Researcher: How can a nanobody grip a surface that mixes greasy side chains with charges and exposed backbone, when each polar group it buries needs a partner to replace water? The target is a CHC2 zinc finger domain-containing protein from Comamonadaceae.

Its sequence is: MKHISRKPAASSRTPSGYTGFSKRPSAKSSWVEIDPSVVFEDLLPDLAHGNNGFAWACCVFHDDNNPSLCVNVESGWYKCMSSNCGATGSNIVGFVSRLLGYEYAETRDYLEQHYG

The starting nanobody is: EVQLVESGGGLVQPGGSLRLSCAASGRTDSILAIGWFRQAPGKGRELVASILSFKDRIYYPDSVEGRFTISRDNAKRMVYLQMNSLRAEDTAVYYCAAREYGSPSGLFPYWGQGTQVTVSS

Backbone model:
């Protein structure tokens, strides 16, 4: 399983609406390199890729057979385009927190356990 | 609407093991995640394990990592919590809780009645 054992060296990524992201963590803290594309591919059924990092899936935040959830696999941004849902956020931590119902600390622990 | 029923609680000696079961019924196809929570006397509820309904994505906090194992059997609509190497601090009422698609962040709207686990000699 080629990708299971791989913990790639963190690549610099530009977070949405924020710059100056530290490239490598401080010596005293763990650093978690979370590629939003890996998380979205793992948690969203039938992700259909489009342009500029945008992709569509059936929304996981409401019961819908249409691909109404738009995500950006580079930034972690997401928005459900259904008027009775409207789930939205700007990063992958918020996405997983909304999906699983975890508080921030638990969400971060989850991400480190599964994608870190 | 989802109904949850826990079973398997009891009295056990330190170092012992116990297996809790959570039976789900009703609209189980709407369940996004099931979690096990515990509440010791005078404390708030704490998440001790969770699992997604459509994928084996599992979470444990550090306090139980390596000792507790969550699993599910979708055909039987069951979720299990295997608890090994039990300690006195694991004494609590254990609850199964479920979260549906569309639930607000941080909420598990469905809860079982709880099952008591007591670890004492």
């Amino acid at each position: 399983m080629k990708h299971i054992s791989r913990k790639p060296a963190a690549s610099s990524r530009t977070p949405s609406g924020y710059t100056g992201f530290s490239k490598r963590p401080s010596a005293k803290s763990s650093w978690v390199e979370i590629d939003p594309s890996v998380v979205f591919e793992d948690l969203l059924p039938d992700l259909a890729h489009g342009n500029n990092g945008f992709a569509w899936a059936c929304c996981v935040f409401h019961d819908d057979n249409n691909p109404s959830l738009c995500v950006n696999v580079e930034s972690g941004w997401y928005k459900c385009m259904s008027s009775n849902c409207g789930a939205t956020g700007s990063n992958i931590v918020g996405f997983v927190s909304r999906l699983l119902g975890y508080e921030y600390a638990e969400t971060r622990d989850y991400l480190e356990q599964h994608y870190g | 609407e989802v109904q949850l029923v826990e079973s398997g609680g009891g009295l056990v000696q330190p170092g012992g093991s116990l297996r809790l079961s959570c039976a789900a019924s009703g609209r189980t196809d709407s369940i996004l995640a099931i979690g096990w929570f515990r509440q010791a006397p005078g404390k708030g509820r704490e998440l001790v394990a969770s699992i997604l309904s459509f994928k084996d994505r599992i979470y444990y906090p550090d306090s139980v990592e390596g000792r507790f194992t969550i699993s599910r059997d979708n055909a039987k609509r069951m979720v299990y919590l295997q608890m090994n190497s039990l300690r006195a601090e694991d004494t609590a009422v254990y609850y199964c809780a479920a979260r549906e698609y569309g639930s607000p962040s941080g909420l598990f709207p469905y809860w079982g009645q709880g099952t008591q686990v007591t670890v004492s000699s």

Modeller: Every structure here is computed, and each effect reflects a prediction model's assessment of the interface rather than a measurement. Numbering is sequential along each chain, without an antibody scheme.

Researcher: What do the binder substitutions Phe54Val and Tyr59His do in CDR2?

Modeller: The variant ranks lower than the starting design, which remains the baseline. Neither has a reliable pose, so contacts cannot explain the difference.

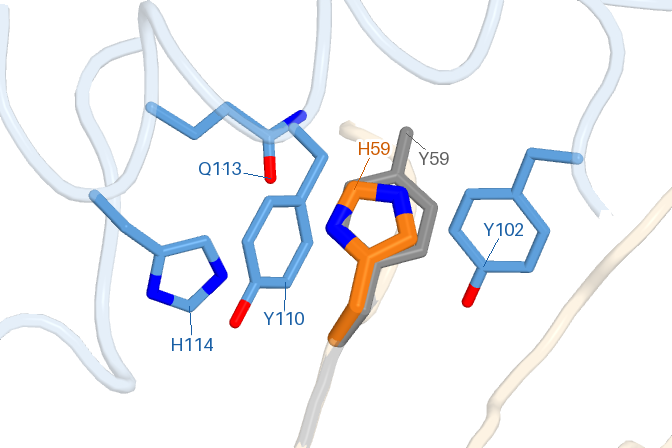
Tyr59His near target Tyr102, Tyr110, Gln113 and His114, with the old binder overlaid on the new pose (old side chain gray, new orange, target blue). The close-ups each come from a single predicted structure, whose polar contacts are dashed; the text counts only contacts that most of the models share.

Researcher: And Leu52Ile with Tyr59Ser, in the same loop?

Modeller: This also ranks lower and is dropped. The binder's placement remains too uncertain to say why.

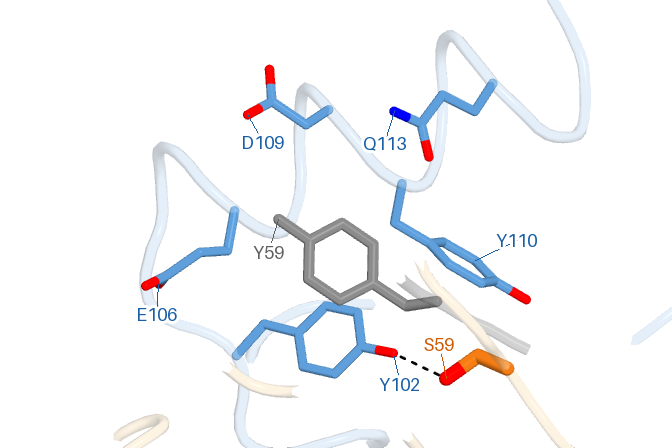
Tyr59Ser near target Glu106, Asp109, Tyr110 and Gln113.

Researcher: What about Ala33Val in CDR1 with Gly102Phe in CDR3?

Modeller: The modelled interface improves greatly, and both enter the baseline. A credible pose appears, with Val33 against target Leu100 and Tyr102, and Phe102 along the target loop from Val60 to Asp63. Added nonpolar surface may anchor both binder loops, though neither substitution can take the credit alone.

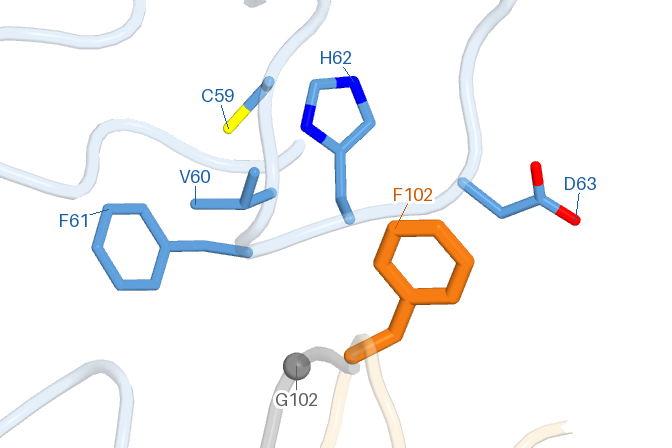
Gly102Phe beside target Cys59 through Asp63.

Researcher: From there, how do Leu32Tyr and Phe102Met fare?

Modeller: The variant is predicted to bind much more weakly. In the baseline, Leu32 of CDR1 rests on target Leu99 and Leu100, while Phe102 covers the target's Val60 loop; now no dependable pose remains. Tyrosine may be too bulky, or flexible methionine a poor replacement for a flat ring.

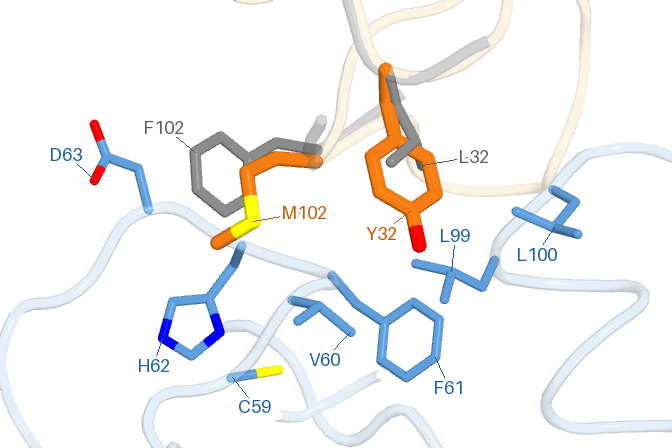
Phe102Met and Leu32Tyr overlaid on the earlier pose, with target Cys59 through Asp63, Leu99 and Leu100.

Researcher: What happens with Arg99Ser and Phe108Trp in CDR3?

Modeller: The design ranks far lower. Arg99 hydrogen-bonds to the backbone of target Arg98 and Leu99, and Phe108 lies against target Gly101 and Tyr102, but the variant cannot be placed reliably. Serine is probably too short for those bonds, and tryptophan may crowd its site.

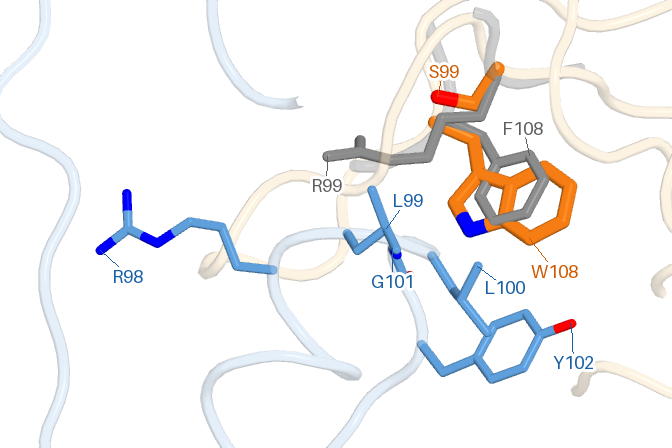
Arg99Ser and Phe108Trp overlaid on the earlier pose, with target Arg98 through Tyr102.

Researcher: And Phe54Tyr with Phe108Ser?

Modeller: The modelled interface deteriorates, so both phenylalanines stay. Phe54 sits against target Leu43, whereas Tyr54, in a shifted pose, only grazes target Asp42 and Leu43. Ser108 keeps no consistent contact. Both substitutions add polarity where nonpolar packing seems useful.

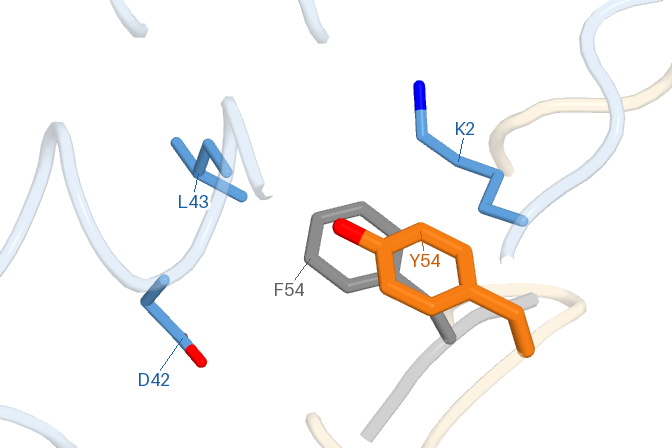
Phe54Tyr near target Lys2, Asp42 and Leu43, with the old binder overlaid on the new pose.

Researcher: This round pairs Leu32Trp with Ser50Ile. What follows?

Modeller: The variant ranks far lower, and its pose is uncertain. Ser50 in CDR2 hydrogen-bonds to target Tyr102, which isoleucine's side chain cannot do. Tryptophan may also be too large for Leu32's place on the two target leucines.

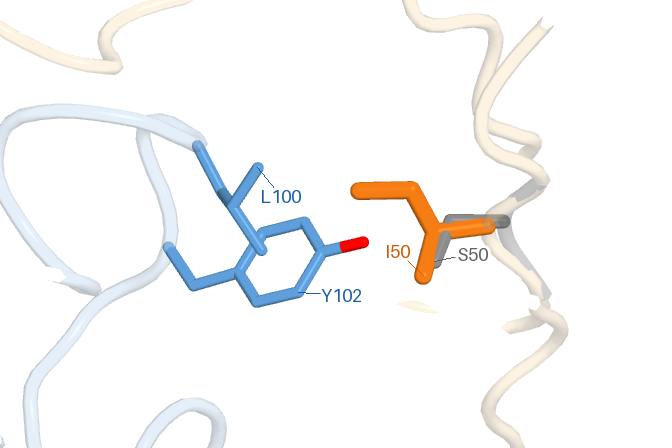
Ser50Ile overlaid on the earlier pose, with target Leu100 and Tyr102.

Researcher: What about Ser103Asp and Phe108Met in CDR3?

Modeller: This design is predicted to bind more tightly and becomes the baseline. Ser103 has no lasting contact, but Asp103 forms a backbone-to-backbone hydrogen bond with target Phe61, so any benefit may come from loop shape rather than charge. Met108 keeps target Gly101 but loses target Tyr102.

As the pose shifts, binder Phe37 and Arg45 reach target Tyr18 and Ser16, respectively. Binder Tyr59, Arg99 and Phe102 each give up some packing, which makes the gain hard to assign.

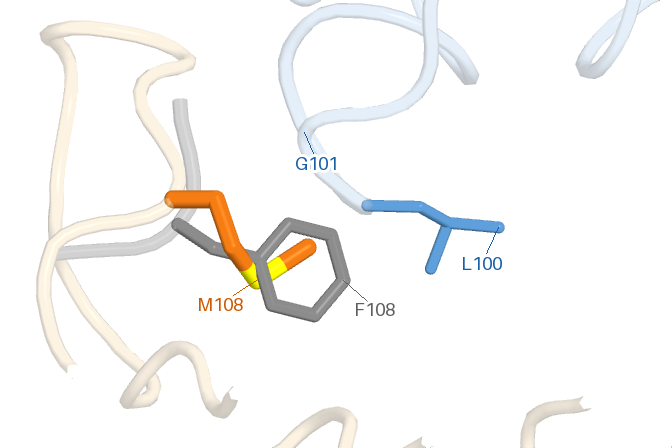
Phe108Met near target Leu100 and Gly101, with the old binder overlaid on the new pose.

Researcher: How do Arg57Met and Pro109Leu compare with that?

Modeller: The modelled interface deteriorates sharply, leaving no trustworthy pose. Arg57 in CDR2 forms a salt bridge with target Asp42, hydrogen-bonds to target Tyr115 and leans on target His114. Methionine cannot supply that polar chemistry, a likely cost. Pro109 has no stable target contact, though it may shape CDR3.

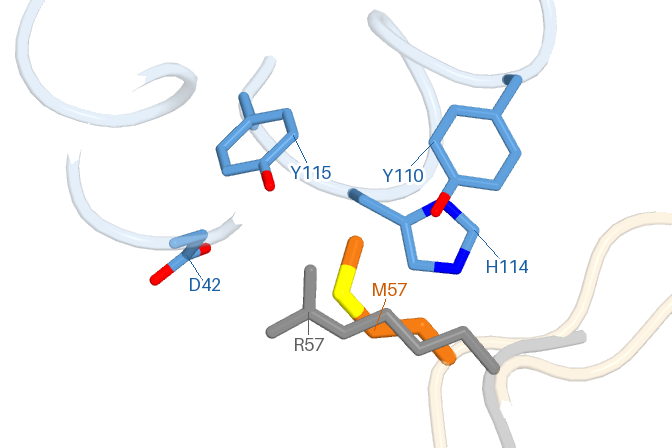
Arg57Met near target Asp42, Tyr110, His114 and Tyr115.

Researcher: And Tyr59Leu with Arg99Ile?

Modeller: The pair ranks far lower, with no clear placement. Tyr59 spreads across Asp109, Tyr110 and Gln113 on a target helix, a partly polar surface that may suit leucine poorly. Isoleucine's side chain cannot reproduce Arg99's hydrogen bonds to the target backbone.

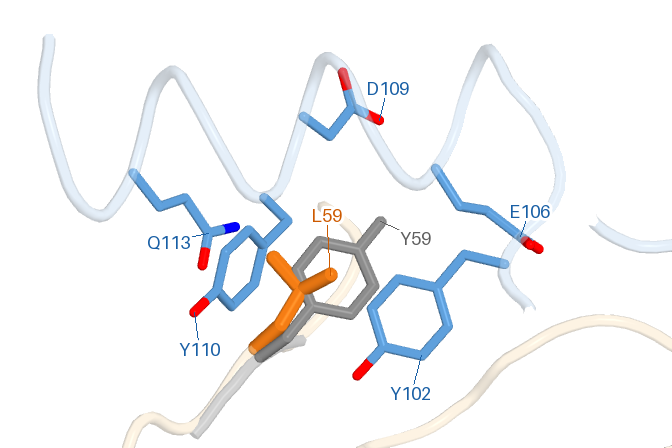
Tyr59Leu overlaid on the earlier pose, with target Glu106, Asp109, Tyr110 and Gln113.

Researcher: What do Asp29Ser in CDR1 and Arg99Lys do?

Modeller: The design ranks higher, and both are carried forward. Lys99 preserves arginine's bonds to the backbone of target Arg98 and Leu99, and extends its packing from target Leu99 and Leu100 to Gly101. A long, positive hydrogen-bond donor plausibly suits the exposed carbonyls at this helix end. Position 29 makes no regular contact either way, but could act indirectly.

The pose moves too. Binder Leu32, Arg57 and Met108 gain target Leu100, Tyr110 and Tyr102, respectively, while the contacts of binder Phe37 and Arg45 disappear.

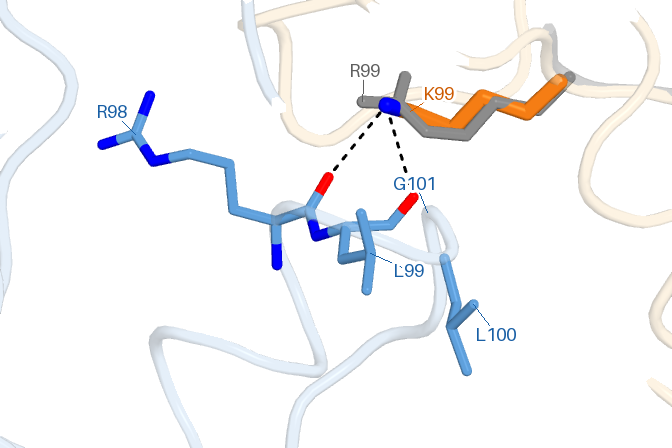
Arg99Lys beside target Arg98 through Gly101.

Researcher: How about Leu52Phe with Gly106Asp in CDR3?

Modeller: The variant is predicted to bind more weakly. Leu52 touches target Leu100, and Phe52 adds target Leu43 and Tyr110. Asp106 rests on target Arg98, which glycine only brushes. However, the pose shifts and binder Leu32 and Lys99 lose packing on the target leucines, suggesting that the added bulk displaces more useful contacts.

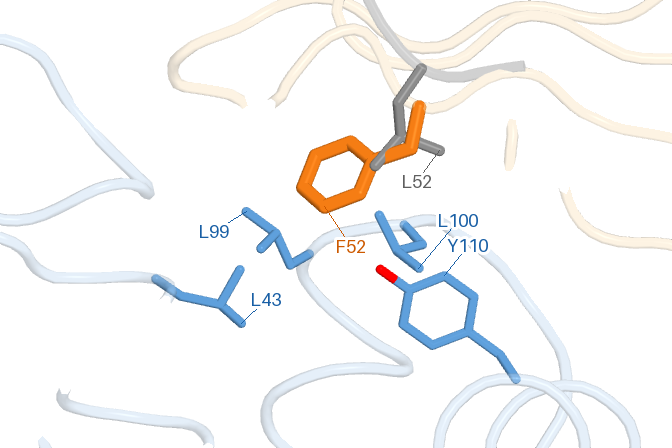
Leu52Phe near target Leu43, Leu99, Leu100 and Tyr110, with the old binder overlaid on the new pose.

Researcher: And Arg57Tyr with Met108Gln?

Modeller: That ranks far lower. Tyr57 reduces the salt bridge with target Asp42 to a hydrogen bond and loses target Tyr110 and Tyr115. Gln108 trades packing on target Tyr102 for a bond to the backbone of target Leu100, and binder Phe54 leaves target Leu43. The new bonds apparently do not repay the lost charge pairing and packing.

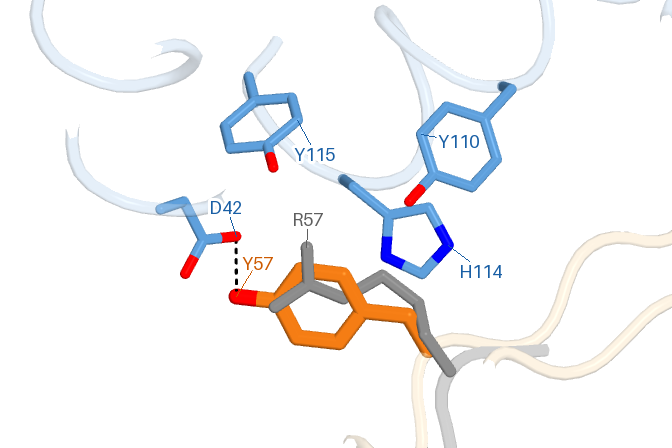
Arg57Tyr near target Asp42, Tyr110, His114 and Tyr115.

Researcher: What comes of Leu32Arg with Ser105Gly in CDR3?

Modeller: The modelled interface deteriorates greatly. Arg32 bonds to the backbone of target Val60 and Leu99 but loses target Leu100, while position 105 skims target Arg98 either way. Binder Lys55 gains contact with target Asp42, yet binder Lys99, Phe102 and Asp103 each lose a hydrogen bond. Arginine may be competing with CDR3 for the target backbone.

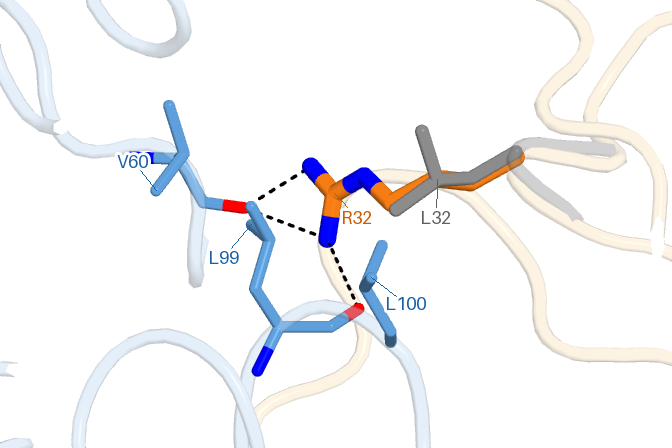
Leu32Arg near target Val60, Leu99 and Leu100.

Researcher: How does a round with Phe102Ile and Leu107Met go?

Modeller: This variant is predicted to bind far more weakly. Ile102 still touches target Val60, His62 and Asp63, but loses the backbone bond to Val60. The pose shifts, and binder Asp103 and Pro104 let go of target Phe61. Position 107 hardly reaches target Gly101 before or after, so the change at 102 seems the likelier cause.

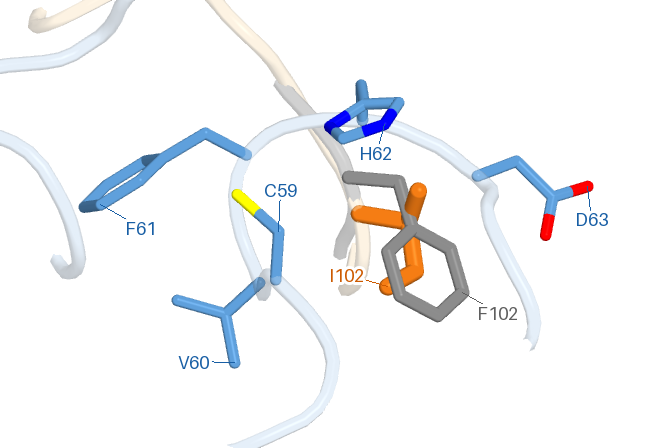
Phe102Ile beside target Cys59 through Asp63.

Researcher: And Phe102Val with Leu107Gln?

Modeller: It ranks lower. Val102 keeps target His62 and Asp63 but loses Val60 entirely, while Gln107 stays peripheral. The same contacts with target Phe61 vanish, and binder Arg57 loses target Tyr110. Valine and isoleucine both branch close to the backbone, which may disturb the pairing of the loops.

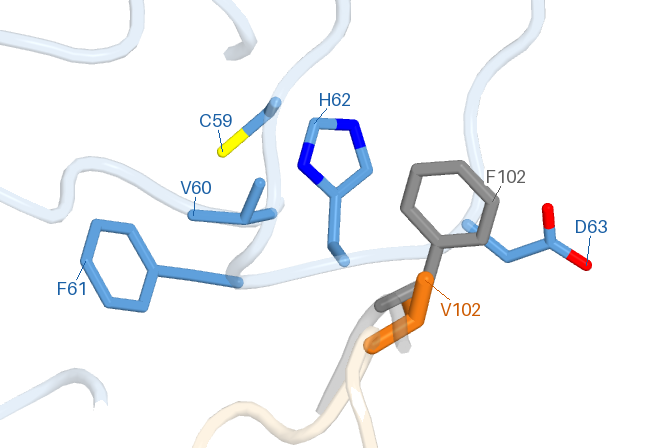
Phe102Val beside target Cys59 through Asp63.

Researcher: Which design is best overall?

Modeller: The one carrying Asp29Ser, Ala33Val, Arg99Lys, Gly102Phe, Ser103Asp and Phe108Met. It ranks far higher than the start and has a confidently predicted interface.

Its sequence is: EVQLVESGGGLVQPGGSLRLSCAASGRTSSILVIGWFRQAPGKGRELVASILSFKDRIYYPDSVEGRFTISRDNAKRMVYLQMNSLRAEDTAVYYCAAKEYFDPSGLMPYWGQGTQVTVSS

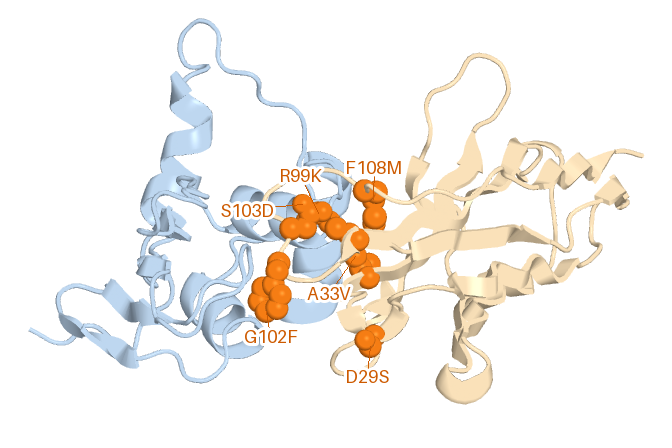
The final complex, with the target pale blue, the binder pale orange and the substituted side chains as orange spheres.

Researcher: So what does this target want from a binder?

Modeller: The predictions favor moderately sized nonpolar side chains around target Leu99, Leu100 and Tyr102, supplied by binder Leu32, Val33, Leu52 and Met108, with Ser50 adding a hydrogen bond. In CDR3, they favor a long, positive donor at 99 and an aromatic ring at 102, with binder Phe102 and Asp103 bonding backbone to backbone with target Val60 and Phe61. In CDR2, they favor positive Arg57 opposite target Asp42, Phe54 on target Leu43, and Tyr59 along the helix around target Tyr110.

Because the substitutions come in pairs, each preference is an inference. Still, the predictions argue against extra bulk at binder positions 32 and 52, losing the charge at 57 or 99, aliphatic replacements at 102, and polar side chains at 108. They also disfavor new contacts that come at the expense of those backbone hydrogen bonds.